Designing a minibinder against a DUF86 domain-containing protein

How do you grip a surface that mixes oil and charge? This largely helical site, on a DUF86 domain-containing protein from Bacteroidota, sets hydrophobic side chains among arginines, serines and glutamines. A binder has to cover the greasy parts while finding partners for any polar groups it takes away from water.

Here is the target: MTEKEKKFLSDISNSIELIRNFTKETSSFTDYQKDPKTKSAVERHLGIIGEAVNKFLKESPDNSLYSASQIISLRNRLVHSYDNVDDAIIWSILTRHLDPLMDEIKSKLD

And here is our starting binder, 65 residues forming two helices: DVEELKDIAVDILANRVSELFAEILAKSGGGDESEETEEELDKVWDEFKEIYKKVMKEIDELEKQ

The two are predicted to dock like this:
């Protein structure tokens, strides 16, 4: 695996860890919904994750990130849907989809 | 209370959307950008948005009573 490929995977894992840190005291959906600072930070890092996934797959075309496709598809709809439903789907990504992606990245970096 | 109901509703609705997206993407080979796949994802997304708005409005109305 090239140094570029490793860099893009590390960018993803770093953003996941930042999201985890930003949300470590966010214990419910309604807590998340009321916290515009955390929401902005999370949304920014989901964007960074999406870009890094695309760059990794372009650099490594025979490779895959199975856990990322669902996150990207959900995120693409959020960018096109500026309403209060966005918080609910982002909360689902935070609570259900980041850990599988992190596990897949760690296995590739080993 | 109302916040707890919202938390439960989001968990149920968001979990169901995640399951449907996973099924659609699996049929298309895990992220295929075909027009048919995007239309199926959009339909699920639009239905979710309508249900979410209705449920949240009904929960908010309970607090006003």
């Amino acid at each position: 695996m090239t140094e570029k490929e490793k860099k893009f995977l590390s960018d993803i894992s770093n953003s996941i860890e930042l999201i985890r840190n930003f949300t470590k005291e966010t214990s419910s959906f309604t807590d998340y919904q009321k916290d515009p600072k955390t929401k902005s930070a999370v949304e920014r890092h989901l964007g960074i994750i999406g870009e890094a996934v695309n760059k990794f797959l372009k650099e490594s075309p025979d490779n895959s990130l199975y856990s990322a496709s669902q996150i990207i598809s959900l995120r693409n709809r959020l960018v096109h849907s500026y309403d209060n439903v966005d918080d609910a789907i982002i909360w689902s990504i935070l609570t259900r989809h980041l850990d599988p992606l992190m596990d897949e990245i760690k296995s590739k970096l080993d | 209370d109302v916040e707890e109901l919202k938390d439960i509703a989001v968990d149920i609705l968001a979990n169901r959307v995640s399951e449907l997206f996973a099924e659609i993407l699996a049929k298309s080979g895990g992220g295929d950008e075909s027009e048919e796949t995007e239309e199926e994802l959009d339909k699920v997304w639009d239905e979710f948005k309508e249900i979410y708005k209705k449920v949240m409005k009904e929960i908010d109305e309970l607090e006003k009573q």

Every structure and binding effect we will discuss is computed, and none is measured. Each mutant is made from the best design so far, which I call the parent.

1. We begin with binder phenylalanine 21 to methionine, and predicted engagement of the target is reduced. The ring lies against target Gln70, Ser73, Leu74 and Arg77, whereas methionine reaches only Ser73 and Leu74. Binder Asn15 also loses its hydrogen bond to target Arg96. The narrower coverage may be the cost, and we keep phenylalanine.

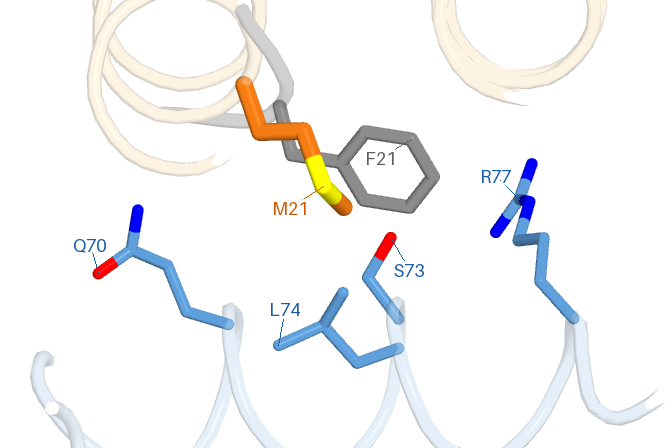
Phenylalanine 21 to methionine, with the old side chain gray, the new one orange, and target Gln70, Ser73, Leu74 and Arg77 blue. Here and below, any dashes link polar atoms that lie close in one sampled model; the text counts only contacts that most of the models share.

2. The alanine 22 to glycine mutant is predicted to bind more avidly than the parent. Either residue only grazes target Gln70, and binder Val17 loses touch with target Ile89, so the contacts do not explain the gain. Gly22 is carried forward.

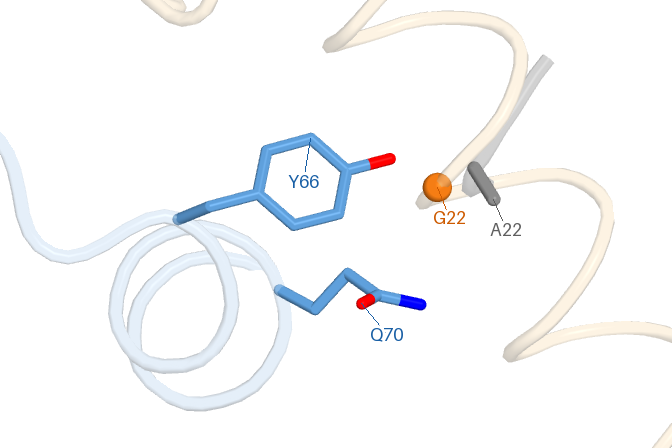
Alanine 22 to glycine, near target Tyr66 and Gln70.

3. Set aspartate 11 to asparagine against the parent, and its computed binding is inferior. A salt bridge with target Arg96 gives way to a hydrogen bond with target Trp91. A neutral amide is presumably a poorer neighbour for arginine than a carboxylate, and Asp11 stays.

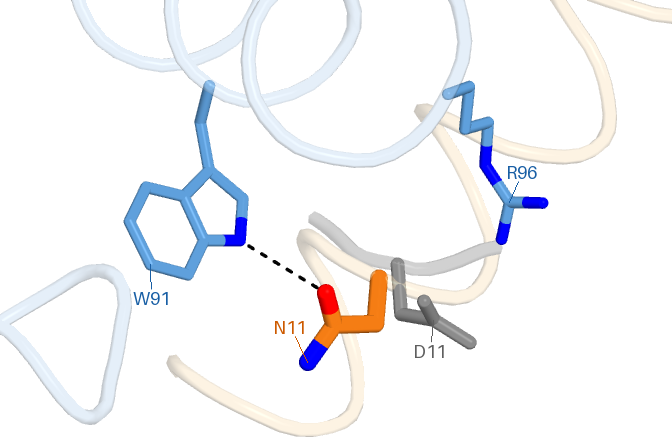
Aspartate 11 to asparagine, with target Trp91 and Arg96.

4. Phenylalanine 21 to tyrosine gives a predicted loss of affinity. The ring still meets target Ser73 and Leu74 but leaves Arg77, as methionine did. Perhaps accommodating the hydroxyl moves it off the arginine. We leave this swap behind.

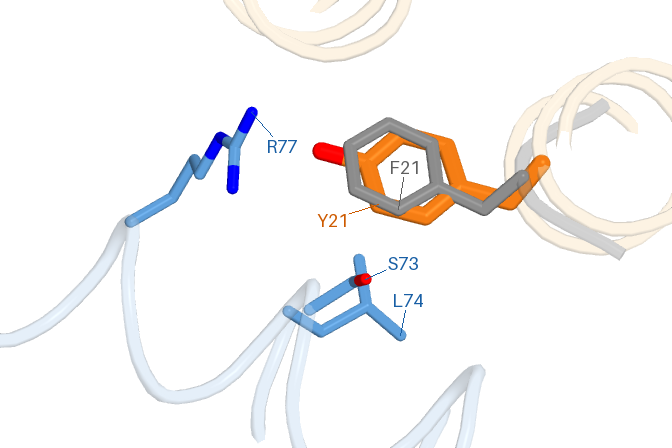
Phenylalanine 21 to tyrosine, beside target Ser73, Leu74 and Arg77.

5. With alanine 14 to leucine, modelled engagement is comparable to the parent's. Alanine touches target Ala88, and leucine adds Trp91, Ser92 and Arg96. Among other changes, however, binder Val10 leaves target Ala88 and binder Phe21 leaves target Arg77. Gains and losses may cancel, and the parent stands.

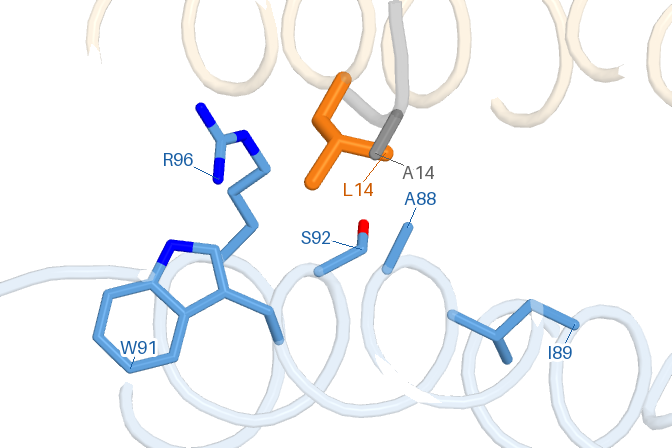
Alanine 14 to leucine, among target Ala88, Trp91, Ser92 and Arg96.

6. The mutant with tryptophan 45 to leucine, on the second helix, is expected to bind more avidly than the parent. Leucine stays against target Arg77 and Ile89, giving up Val85 and a hydrogen bond to the Arg77 backbone. Elsewhere, binder Phe48 reaches target Ala88 and binder Asp11 gains a backbone hydrogen bond with target Arg96, though binder Glu38 loses its salt bridge. A smaller side chain may let the helices settle better. This becomes the parent.

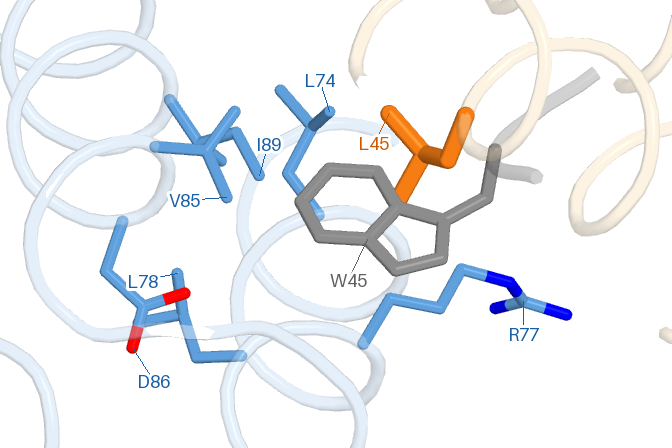
Tryptophan 45 to leucine, with target Arg77, Val85 and Ile89.

7. Now take serine 18 to threonine, phenylalanine 21 to asparagine and leucine 41 to glutamate together. Predicted binding is far inferior. In the parent, Ser18 hydrogen-bonds to target Ser92 and His97, while Phe21 and Leu41 both lean on target Arg77. The mutant cannot be placed reliably, so its contacts are unknown. Lost hydrophobic surface is a plausible cause, but no single swap can be blamed, and none is kept.

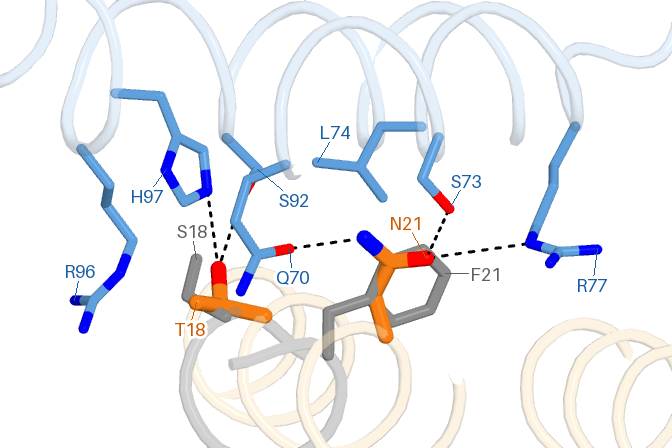
Serine 18 to threonine and phenylalanine 21 to asparagine, near target Leu74, Arg77, Ser92 and His97.

8. Asparagine 15 to glutamine, phenylalanine 21 to tryptophan and leucine 45 to histidine give a large predicted loss. All three positions keep their partners, and tryptophan adds target Gln70, but binder Asp11 loses its salt bridge with target Arg96. That could matter, as could polar histidine against target Ile89. We cannot separate the effects, and the parent remains.

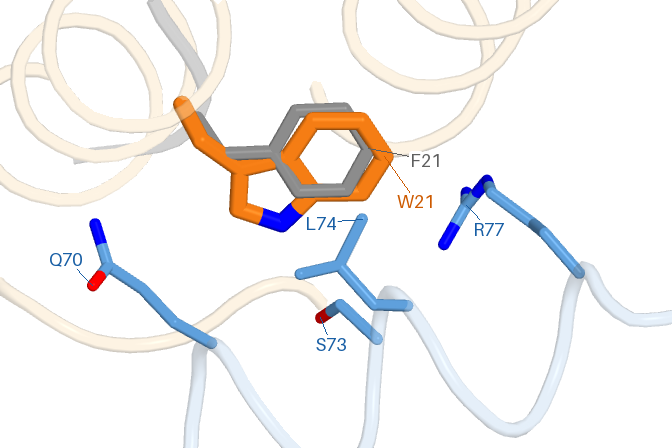
Phenylalanine 21 to tryptophan, with target Gln70, Ser73, Leu74 and Arg77.

9. With valine 10 to isoleucine, computed engagement is sharply reduced. Valine nestles among target Phe29, Ala88 and Trp91, while isoleucine holds only Phe29. An extra carbon yields less contact, which suggests a tight space. Val10 stays.

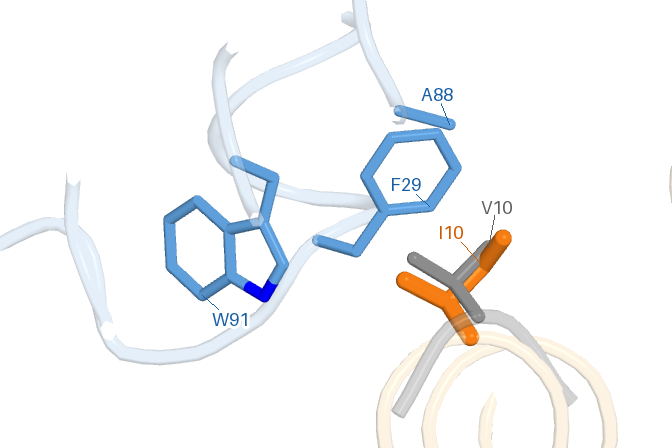
Valine 10 to isoleucine, among target Phe29, Ala88 and Trp91.

10. The tyrosine 52 to leucine mutant is predicted to bind far less avidly. Tyrosine does two jobs: it covers target Phe29, Asn84, Val85 and Ala88, and it hydrogen-bonds to target Gln33 and the Asn84 backbone. Leucine, shorter and without a hydroxyl, retains just Val85 and apparently replaces neither job. We keep tyrosine.

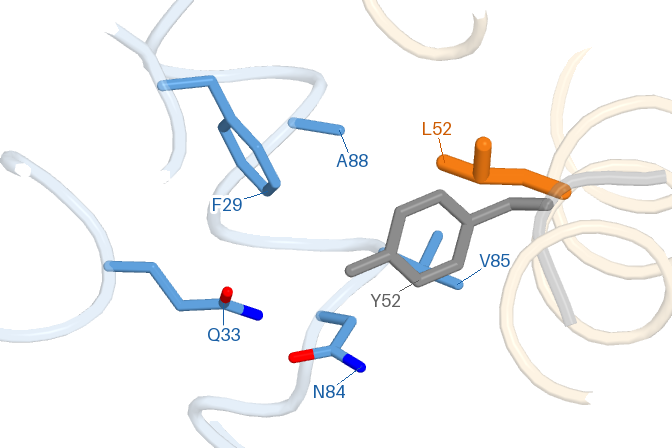
Tyrosine 52 to leucine, with target Phe29, Gln33, Asn84, Val85 and Ala88.

11. Compare the parent with a mutant combining aspartate 1 to serine, glutamate 3 to aspartate and asparagine 15 to glutamine, and the mutant's modelled binding is superior. Position 1 makes no lasting contact either way. Asp3 preserves the contact with target Thr30 and the salt bridge to Lys34, and Gln15 preserves the hydrogen bond to target Arg96. Binder Glu38 regains its salt bridge with target Arg77, which may help, but no one swap earns the credit. All three go forward.

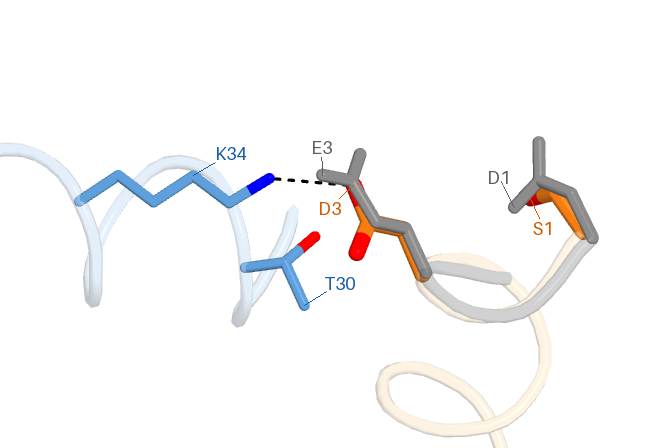
Glutamate 3 to aspartate and aspartate 1 to serine, with target Thr30 and Lys34.

12. Serine 18 to methionine, glutamate 19 to serine and leucine 45 to tryptophan bring a large loss in predicted affinity. Methionine trades the hydrogen bonds to target Ser92 and His97 for contact with Gln70, Leu74 and His97. Position 19 has no lasting partner on the target, and tryptophan adds target Leu74, Leu78 and Val85. Meanwhile binder Asp3, Lys6 and Asp7 lose contacts around target Thr30 and Lys34, as though the combined bulk levers that end away. Nothing is kept.

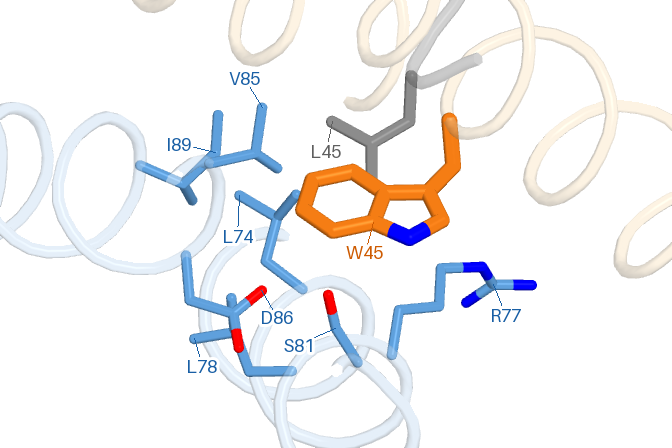
Leucine 45 to tryptophan, among target Leu74, Arg77, Leu78, Val85 and Ile89.

13. With serine 18 to tryptophan alone, predicted engagement is reduced. The indole spreads over target Ser67, Gln70, Leu74, Ile93 and His97, but serine's hydrogen bonds to Ser92 and His97 vanish, and binder Asp3 again loses its bridge to target Lys34. More contact seemingly does not make up for a small polar fit, so Ser18 stays.

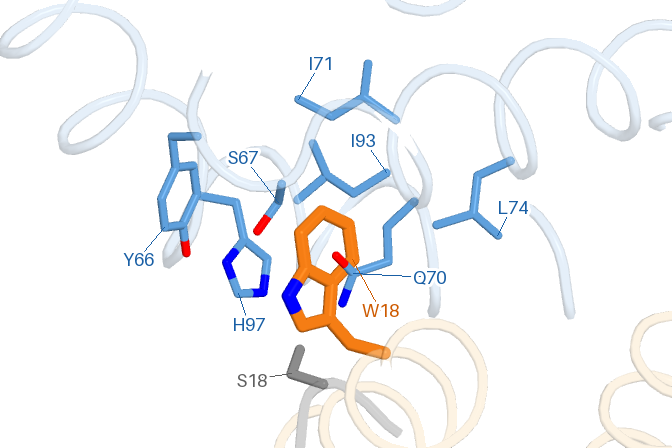
Serine 18 to tryptophan, with target Ser67, Gln70, Leu74, Ile93 and His97.

14. The phenylalanine 21 to methionine mutant, made from the current parent, is expected to bind about as well as that parent. Here phenylalanine touches only target Ser73 and Leu74, and methionine keeps both and adds Gln70. The ring no longer has an Arg77 contact to lose, which may be why the same swap fares differently now. The parent is retained.

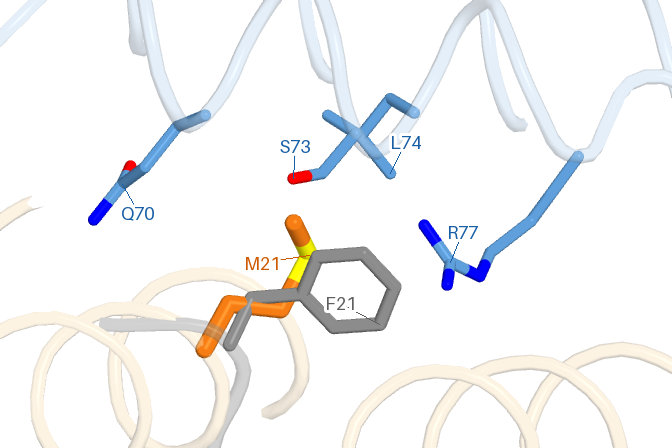
Phenylalanine 21 to methionine, beside target Gln70, Ser73, Leu74 and Arg77.

15. Set valine 10 to isoleucine against this parent, and computed binding is inferior. Isoleucine keeps target Phe29 and exchanges Ala88 for Trp91, while binder Tyr52 loses its own contact with Phe29. Crowding again seems plausible, and we keep valine.

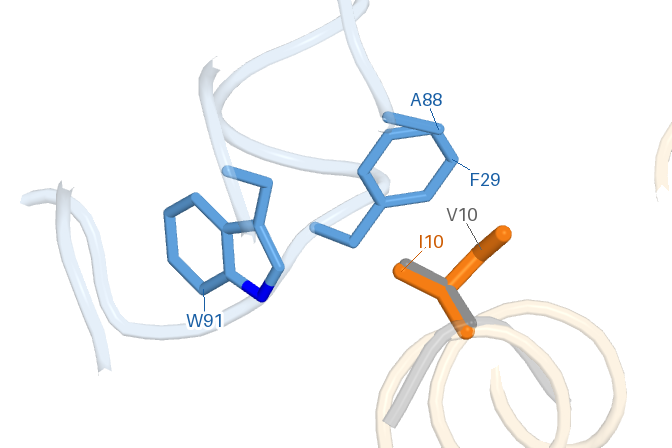
Valine 10 to isoleucine, near target Phe29, Ala88 and Trp91.

16. Combining valine 10 to isoleucine, serine 18 to tryptophan and tyrosine 52 to leucine gives a predicted loss. The binder shifts on the target. Ile10 now reaches target Trp91 as well as Phe29 and Ala88, and Trp18 makes broad contact and hydrogen-bonds to target Ser67. But Leu52 holds only target Val85, and the original hydrogen bonds of Ser18 and Tyr52 are gone. The new seating apparently cannot compensate, and the parent stands.

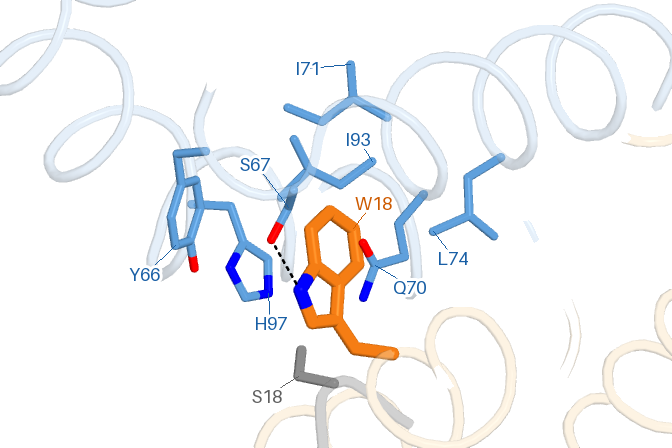
Serine 18 to tryptophan, among target Ser67, Gln70, Ile71, Leu74, Ile93 and His97.

17. With tyrosine 52 to leucine by itself, modelled engagement is reduced. Once more the hydrogen bonds disappear and only target Val85 remains, while binder Phe48 slips off target Ile89. A loss on two different parents suggests that this patch suits tyrosine, which stays.

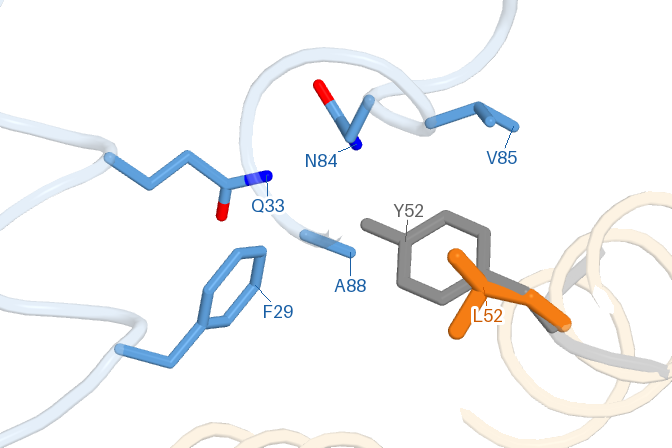
Tyrosine 52 to leucine, beside target Phe29, Gln33, Asn84, Val85 and Ala88.

18. A mutant with alanine 14 to tyrosine, serine 18 to tyrosine and aspartate 42 to tyrosine is expected to bind far less avidly. In the parent, Ala14 sits against target Ser92 and Arg96, Ser18 hydrogen-bonds to target Ser92 and His97, and Asp42 pairs with target Arg77. No trustworthy arrangement emerges for the mutant, so crowding and lost charge are only guesses. These swaps are dropped.

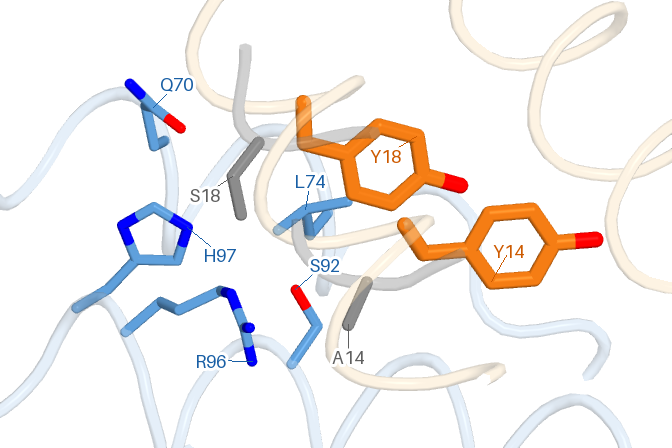
Serine 18 to tyrosine and alanine 14 to tyrosine, laid onto the parent's pose beside target Gln70, Leu74, Ser92, Arg96 and His97.

The best design is therefore mutant 11, which is predicted to bind far better than the start and has a confidently modelled interface. It carries aspartate 1 to serine, glutamate 3 to aspartate, asparagine 15 to glutamine, alanine 22 to glycine and tryptophan 45 to leucine.

Here is its sequence: SVDELKDIAVDILAQRVSELFGEILAKSGGGDESEETEEELDKVLDEFKEIYKKVMKEIDELEKQ

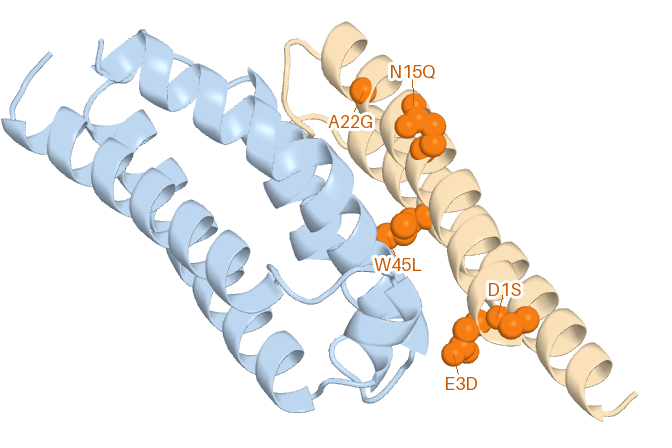
The whole final complex, with the target pale blue, the binder pale orange, and side chains that differ from the start as orange spheres.

So what does this target want? The predictions favor closely fitted hydrophobic side chains on the binder: valine at 10 against target Phe29 and Ala88, leucine rather than tryptophan at 45 against target Arg77 and Ile89, and phenylalanine at 21 over target Ser73 and Leu74, where methionine is tolerated in one background. At 52 they favor tyrosine, which offers both a ring and hydrogen bonds. Binder Phe48 covers target Val85, Ala88 and Ile89, though no swap tests it.

Around that core, they favor a small hydrogen-bonding serine at 18, aspartate at 11 facing target Arg96, and, for unclear reasons, glycine at 22. The best model also sets acidic side chains against target Lys34 and Arg77. The changes to avoid, by these predictions, are enlarging position 10 or 18, neutralizing 11, adding a hydroxyl at 21 and trimming 52 to leucine. A side chain that touches more of this target often gains nothing in predicted affinity when existing contacts are lost in exchange.